The target is the outer membrane protein TolC from Leptospira ryugenii, possibly a single domain of it: MKIDEALQIMQSSLDSLKESEVIKVSIKVTPELVLLGKGSPFDSLGFVTLMTEMEDRMSRLTGQDIFFNIMEVSNFNIDNPFLSAQAFGEYMISLV

The starting binder is a nanobody of 112 residues, numbered sequentially along the chain: EVQLVESGGGLVQAGGSLRLSCVASGIEIKYSILAWYRQPPGNERDWVATIWRGNLKYADSVKGRFTVSRDNAKNTLYLQMNSLEPEDTATYYCWDLFDQIWGQGTLVTVSS

Modelled complex:
């Protein structure tokens, strides 16, 4: 899986969240989009739902049971948590 | 309005046990990233543990002695502290990552 594919899974998941009204605005995925931390557009329900949607899509695409653990993302600092779409996409790639 | 209220602190002898509670309102802890931090007297806040969904992570200094759990029906996060040592003396805080909200803290004093 390449980074563009990971970001597209993220975009498709966000589009689904907008359609179901879990999030209130359409969000475009860029590498700089903040998923968690200062500048994030998500509340906790939105973030967890996004993670679940991406897990489901990745599991269907790969035939594996995918479960994310954000505390295992490279350079994730629990004392100053921050997670960009680029960093999470790289983490998604590492799982397959 | 998001609020976190810690309780259960007190004086305990070394080797003893204590359970801290953090009651949340304005959020559902089931969906939250919640952490315990502690601030020893005269020092900075140190990370203790984090829970997210079913994932738990602990600081090396507390592994095997401390356990995080939650009760979603009571919207409450717990910290079970066993085999307490004097260096565990601190004010303990719960923290909500998404809202960046701290509780007021509860003091734990472990005597030798």
């Amino acid at each position: 899986m390449k980074i563009d594919e990971a970001l597209q899974i993220m975009q498709s998941s966000l589009d689904s969240l907008k359609e179901s009204e879990v999030i209130k605005v359409s969000i475009k995925v860029t590498p700089e989009l903040v998923l968690l931390g200062k500048g994030s557009p998500f509340d906790s329900l939105g973030f967890v739902t996004l993670m679940t949607e991406m897990e489901d899509r990745m599991s269907r695409l790969t035939g594996q049971d995918i479960f994310f653990n954000i505390m295992e993302v490279s350079n994730f600092n629990i004392d100053n948590p921050f997670l960009s779409a680029q960093a999470f996409g790289e983490y998604m790639i590492s799982l397959v | 309005e998001v609020q976190l209220v810690e309780s259960g602190g007190g004086l305990v002898q070394a080797g003893g046990s204590l359970r801290l509670s953090c009651v949340a309102s304005g959020i559902e802890i089931k969906y939250s990233i919640l952490a315990w931090y502690r601030q020893p007297p005269g020092n900075e806040r140190d990370w203790v543990a984090t829970i997210w969904r079913g994932n738990l992570k602990y600081a090396d200094s507390v592994k095997g002695r401390f356990t995080v759990s939650r009760d979603n029906a009571k919207n409450t996060l717990y910290l079970q502290m066993n085999s307490l040592e004097p260096e565990d003396t601190a004010t303990y805080y719960c923290w909500d990552l998404f809202d960046q909200i701290w509780g007021q803290g509860t003091l734990v004093t472990v005597s030798s």

The site combines helical target residues (S44, L45, F47, V48, M51, T52, E55, I70, M71) with loop residues (L36, F42, D43, F67, F68, N69, F76, I78, D79, P81). The nanobody meets it with all three CDR loops and with framework residues Y37 and W47. Every structure and outcome here is computed, and none is measured. Each variant is built on, and compared with, the current lead, which at first is the starting binder.

R53->Y, in CDR2, is predicted to weaken binding. The arginine lies against the target's V48 and forms a salt bridge with its E55. Tyrosine has no positive charge to offer that carboxylate, a plausible cause of the loss, though the variant cannot be placed reliably on the target.

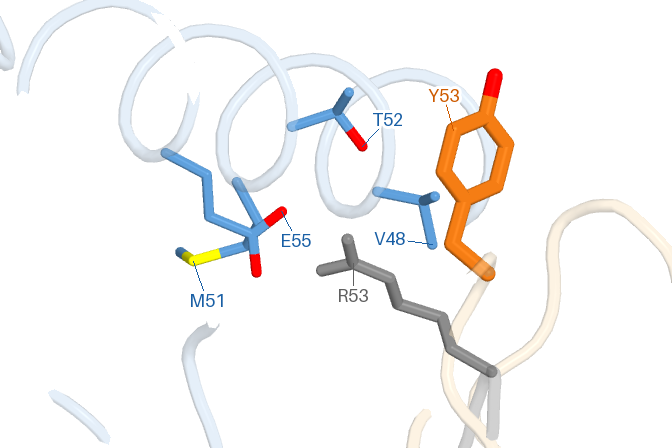
R53->Y near target V48, M51, T52 and E55, with the old side chain gray, the new one orange and target residues blue. In every panel, a dashed line is a polar contact in that particular model; the text goes by what most predictions agree on, which may be fewer bonds.

A variant combining T50->Y, N55->G and K57->L in CDR2 with F98->K in CDR3 is predicted to bind much worse. In the lead, T50 touches target M71 and I78, N55 hydrogen-bonds to the backbone of target F68, and K57 rests on M71. Binder F98 sits among target L36, D43, S44 and F47. A charge beside that leucine and phenylalanine may be costly, but the binding mode is uncertain and no mutation can be singled out.

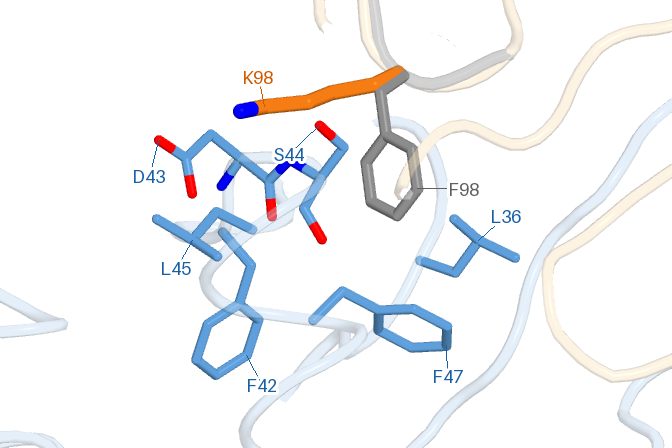
F98->K, overlaid on the earlier design's pose, with target L36, F42, D43, S44, L45 and F47.

With W52->V in CDR2, the modelled interaction gets weaker. Tryptophan spreads its rings over the target's F47, M51 and I70, whereas valine only grazes I70. Binder R53 gains a hydrogen bond to target T52, but binder I33 and K57 lose their contacts with L36 and M71. Valine seems too short to cover this hydrophobic patch.

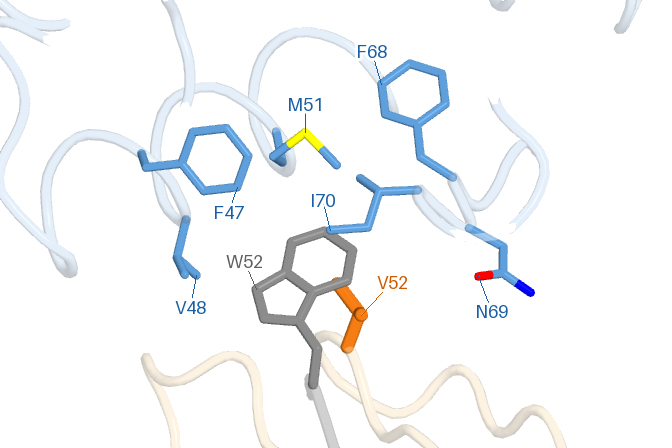
W52->V with target F47, V48, M51, F68, N69 and I70.

W52->M, at the same position, is predicted to bind more weakly. Methionine keeps the contact with target M51 but misses F47 and I70. Binder L97 picks up I70, while binder Y37 loses its hydrogen bond to target D79. A flexible hydrophobic chain appears to be a poor substitute for a broad ring here.

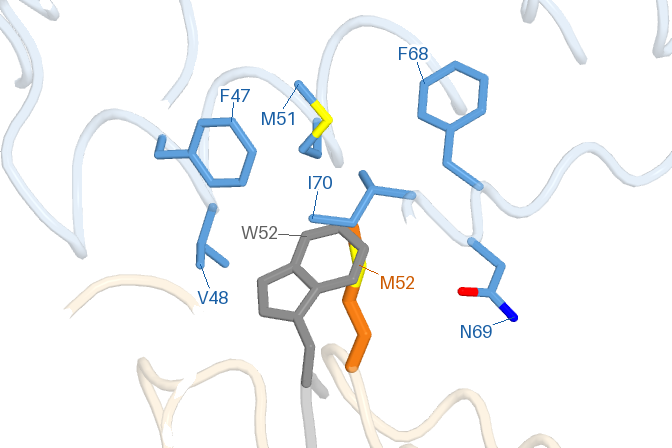
W52->M with target F47, V48, M51, F68, N69 and I70.

Y31->V, in CDR1, leaves predicted binding about the same, and the lead is kept. Tyrosine lies along the target's helical S44, L45 and V48, while valine just brushes S44 and V48. The full ring is apparently dispensable when a small hydrophobic group takes its place.

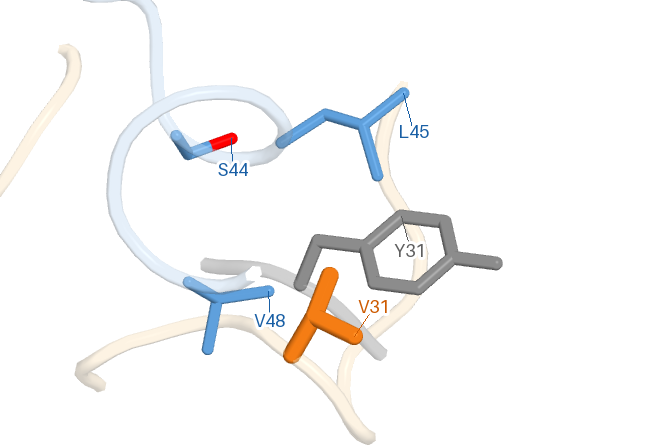
Y31->V beside target S44, L45 and V48.

Together, Y31->L, T50->F, W52->L and L97->F are predicted to bind worse. In the lead, binder L97 in CDR3 touches target L36 and P81. The variant removes rings at 31 and 52 and adds them at 50 and 97, so the surface stays hydrophobic but changes shape. No dependable placement emerges to show which change matters.

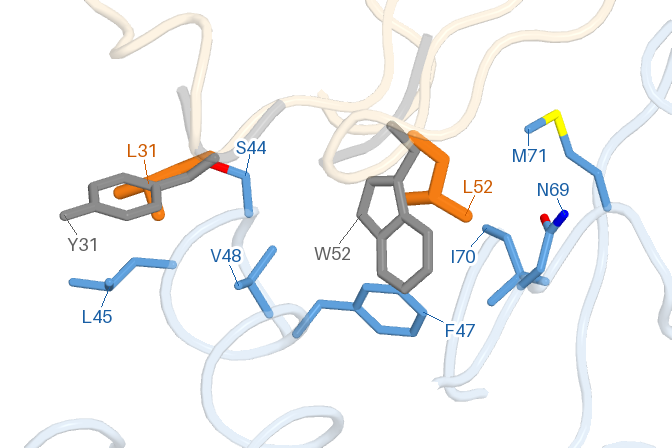
W52->L and Y31->L, overlaid on the earlier design's pose, with target S44, L45, F47, V48, N69, I70 and M71.

The combination of I33->V, W52->Y, F98->N and Q100->H is predicted to weaken binding. In CDR1, V33 keeps the isoleucine's contacts with target L36 and I70 and adds F47. Binder Y52 holds F47 and I70 but loses M51. In CDR3, H100 hydrogen-bonds to the backbone of target K38, a residue that glutamine scarcely reached. However, N98 retains only target S44, and binder Y37 loses its bond to D79. The lost hydrophobic cover at 98 may contribute, though it is not tested alone.

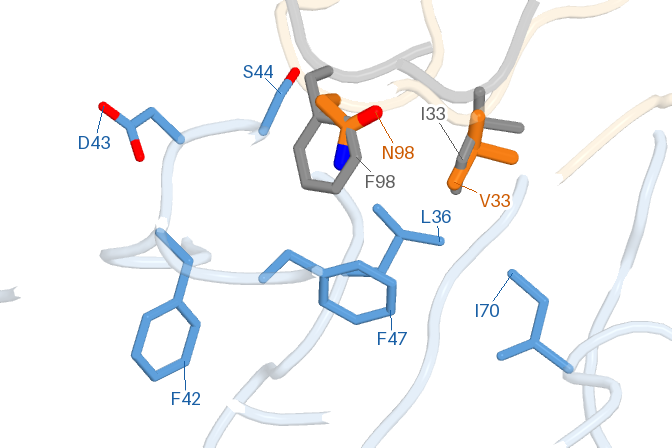
F98->N and I33->V with target L36, F42, D43, S44, F47 and I70.

F98->M makes no real difference to predicted binding and is not carried forward. Methionine reaches the same target residues as phenylalanine, L36, D43, S44 and F47, and adds F42. This suggests that the pocket can be filled by a sizeable hydrophobic side chain without a ring.

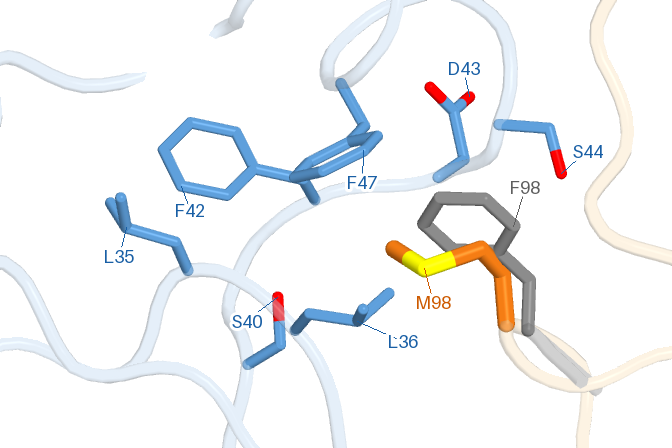
F98->M among target L35, L36, S40, F42, D43, S44 and F47.

Y31->K is predicted to bind more weakly. Lysine keeps target V48 but leaves S44 and L45. Binder I33 also loses target L36, although R53 gains a hydrogen bond to T52. Since valine is tolerated with little contact, the trouble may be a charged, flexible chain beside a largely nonpolar helix face.

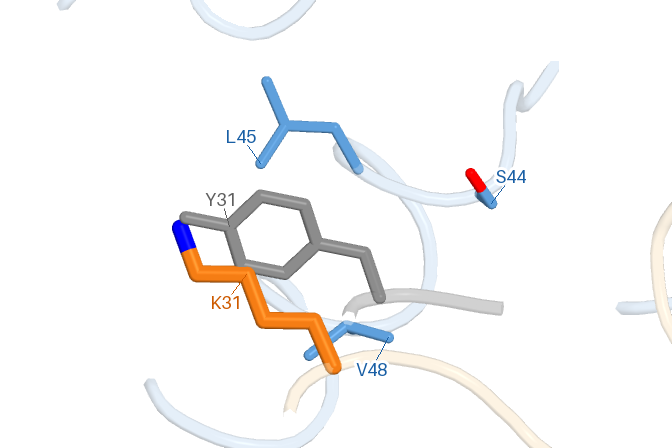
Y31->K beside target S44, L45 and V48.

When Y31->S, I33->V, W52->M and L97->M are made together, the modelled interaction gets weaker. The set trims side chains facing the target's V48, I70 and F47, and puts a more flexible one by L36 and P81. The methionine at 52 is already unfavorable alone, but the variant's position on the target is too uncertain to apportion the loss.

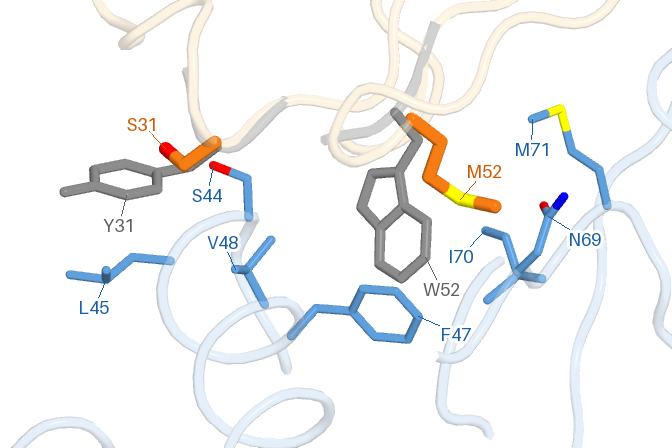
W52->M and Y31->S, overlaid on the earlier design's pose, with target S44, L45, F47, V48, N69, I70 and M71.

F98->R is predicted to bind much more weakly. The target's nearby D43 might seem a partner for arginine, yet the variant finds no convincing binding mode. The phenylalanine also covers target L36 and F47, and burying a charge against them probably costs more than the aspartate could repay.

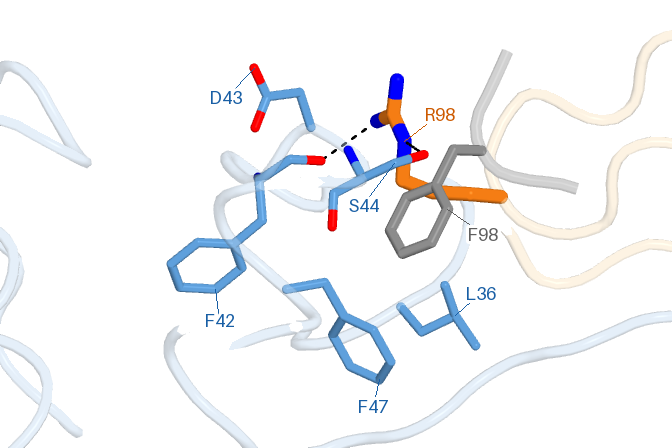
F98->R with target L36, F42, D43, S44 and F47.

Y31->G is predicted to weaken binding. With no side chain, the position keeps only a faint touch on target V48. Binder W52 gains target N69, but I33 loses L36, as it does with lysine at 31. Glycine may loosen CDR1 as well as leaving the helix uncovered.

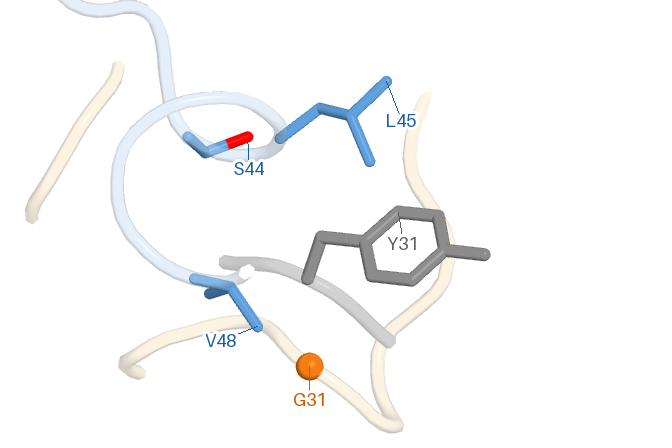
Y31->G beside target S44, L45 and V48.

A variant carrying Y31->Q, I33->R, L97->I and F98->L is predicted to bind far worse. It puts a charge where binder I33 meets target L36 and I70, and reshapes both CDR3 residues that touch L36. The arginine is a chemically reasonable suspect, but the complex is not modelled with confidence and the effects cannot be separated.

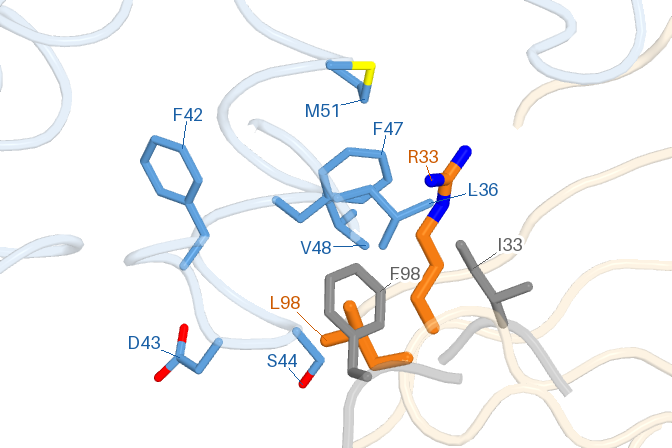
F98->L and I33->R with target L36, F42, D43, S44, F47, V48 and M51.

L56->T, in CDR2, is predicted to bind better and becomes the current lead. Leucine and threonine both make only glancing contact with the target's M71, so the contacts do not explain the gain.

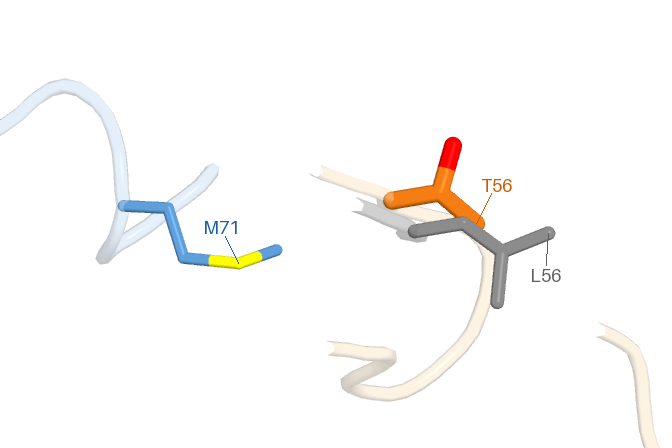
L56->T near target M71.

I33->Y, added to the T56 lead, is predicted to bind much more tightly and is carried forward. Isoleucine touches target L36 and I70. Tyrosine gives up L36, keeps I70 and extends to the loop residues F76 and P81. Binder R53 also gains contact with target V48 and a hydrogen bond to the backbone of F68, while binder W95 loses touch with I78. Aromatic rings pack well against phenylalanine and proline, and bridging from the helical I70 to this loop probably accounts for the gain.

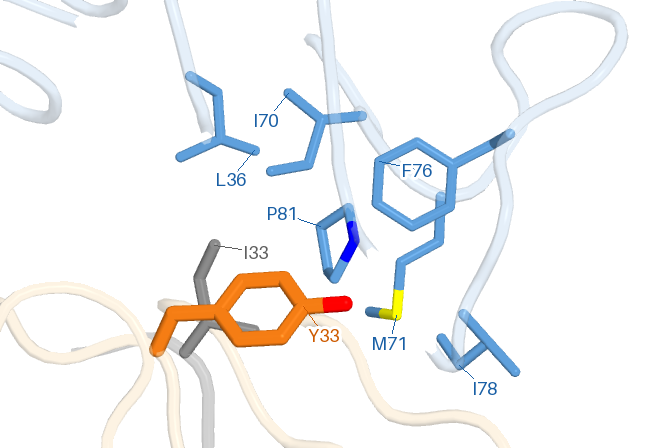
I33->Y with target L36, I70, M71, F76, I78 and P81.

On the lead that now holds Y33 and T56, W52->M is predicted to bind much worse. Tryptophan here covers target F47, V48, M51 and I70, while methionine touches I70 and M71, and the nanobody shifts on the target. Binder Y33 loses F76 and P81, and Y31 loses S44. New contacts from binder W95 and Q100 to target P81 do not compensate. The ring at 52 may therefore help hold Y33 in position.

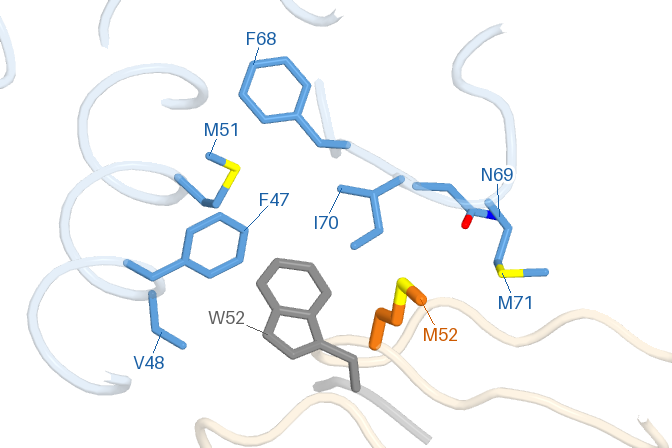
W52->M with target F47, V48, M51, F68, N69, I70 and M71.

With S32->T in CDR1, the modelled interaction gets much weaker. Serine only skims the target's S44, and threonine makes no lasting contact. In CDR2, R53 loses its bond to the backbone of target F68, and K57 loses M71. So slight a direct contact hardly explains so large an effect; the added methyl group may disturb the loop between binder Y31 and Y33.

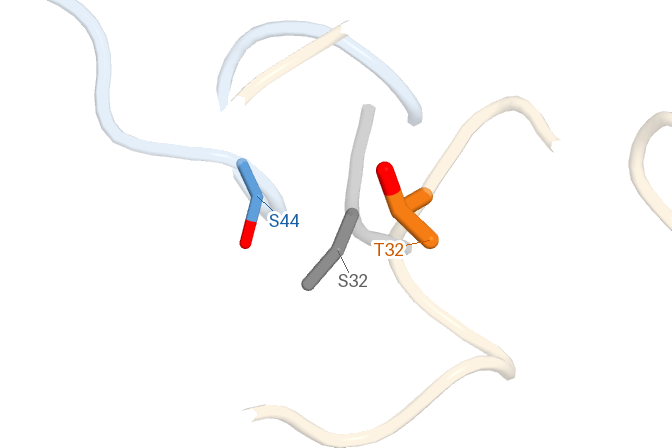
S32->T near target S44.

The set Y31->L, T50->W, W52->Y and T56->Y is predicted to weaken binding greatly. It replaces both CDR2 threonines near target M71 with large rings, while changing the side chains that cover V48 and F47. Crowding is possible, especially where binder T50 meets target M71 and I78, but no trustworthy arrangement of the complex is available to confirm it.

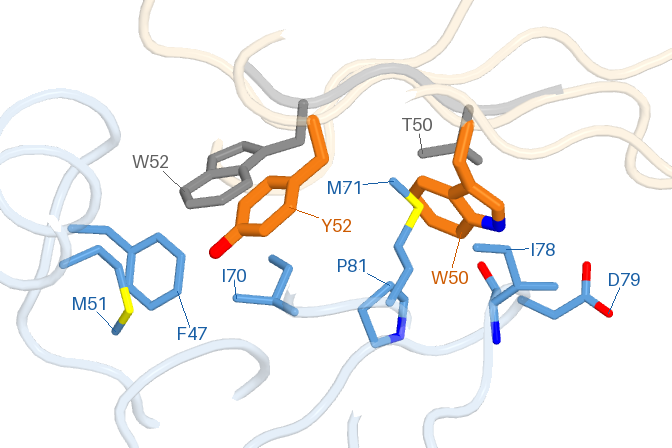
W52->Y and T50->W, overlaid on the earlier design's pose, with target F47, M51, I70, M71, I78, D79 and P81.

A variant with E28->I, W52->F, G54->R and Q100->E is predicted to bind more tightly and becomes the current lead. Binder F52 keeps target F47, V48 and I70 but lets go of M51. In CDR2, R54 reaches target F67, where glycine made no stable contact, and arginine's long, flat-ended side chain suits an aromatic neighbor. Binder R53 loses V48 and its bond to the backbone of F68. Positions 28 in CDR1 and 100 in CDR3 stay clear of the target before and after. The new F67 contact may help, but the gain belongs to the set as a whole.

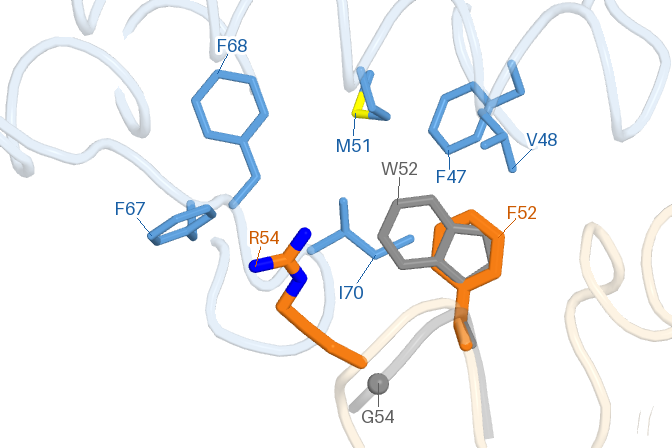
W52->F and G54->R with target F47, V48, M51, F67, F68 and I70.

This variant is the best design overall. It carries E28->I, I33->Y, W52->F, G54->R, L56->T and Q100->E, has a confidently modelled interface, and is predicted to bind far better than the starting nanobody.

Its sequence is: EVQLVESGGGLVQAGGSLRLSCVASGIIIKYSYLAWYRQPPGNERDWVATIFRRNTKYADSVKGRFTVSRDNAKNTLYLQMNSLEPEDTATYYCWDLFDEIWGQGTLVTVSS

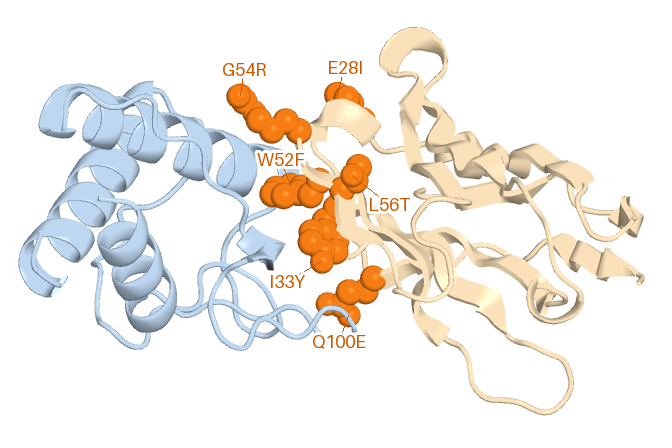
The whole final complex, with the target pale blue, the binder pale orange and side chains that differ from the start as orange spheres.

For this target, the predictions favor hydrophobic cover from well-placed rings, bordered by polar contacts. At binder position 33 they favor tyrosine, spanning target I70, F76 and P81. At 52 they favor tryptophan or, in the final combination, phenylalanine over target F47 and I70. Position 98 takes phenylalanine or methionine against target L36 and F47, and 31 takes tyrosine or valine beside V48. They also favor keeping R53 for the target's E55, with serine at 32 and threonine at 56. Binder Y37, W47, T50 and L97 complete the modelled interface at target D79, I78, M71 and P81, and R54 adds F67, though none of these is tested alone. The changes they disfavor are valine or methionine at 52, arginine at 98, lysine or glycine at 31, tyrosine at 53 and threonine at 32.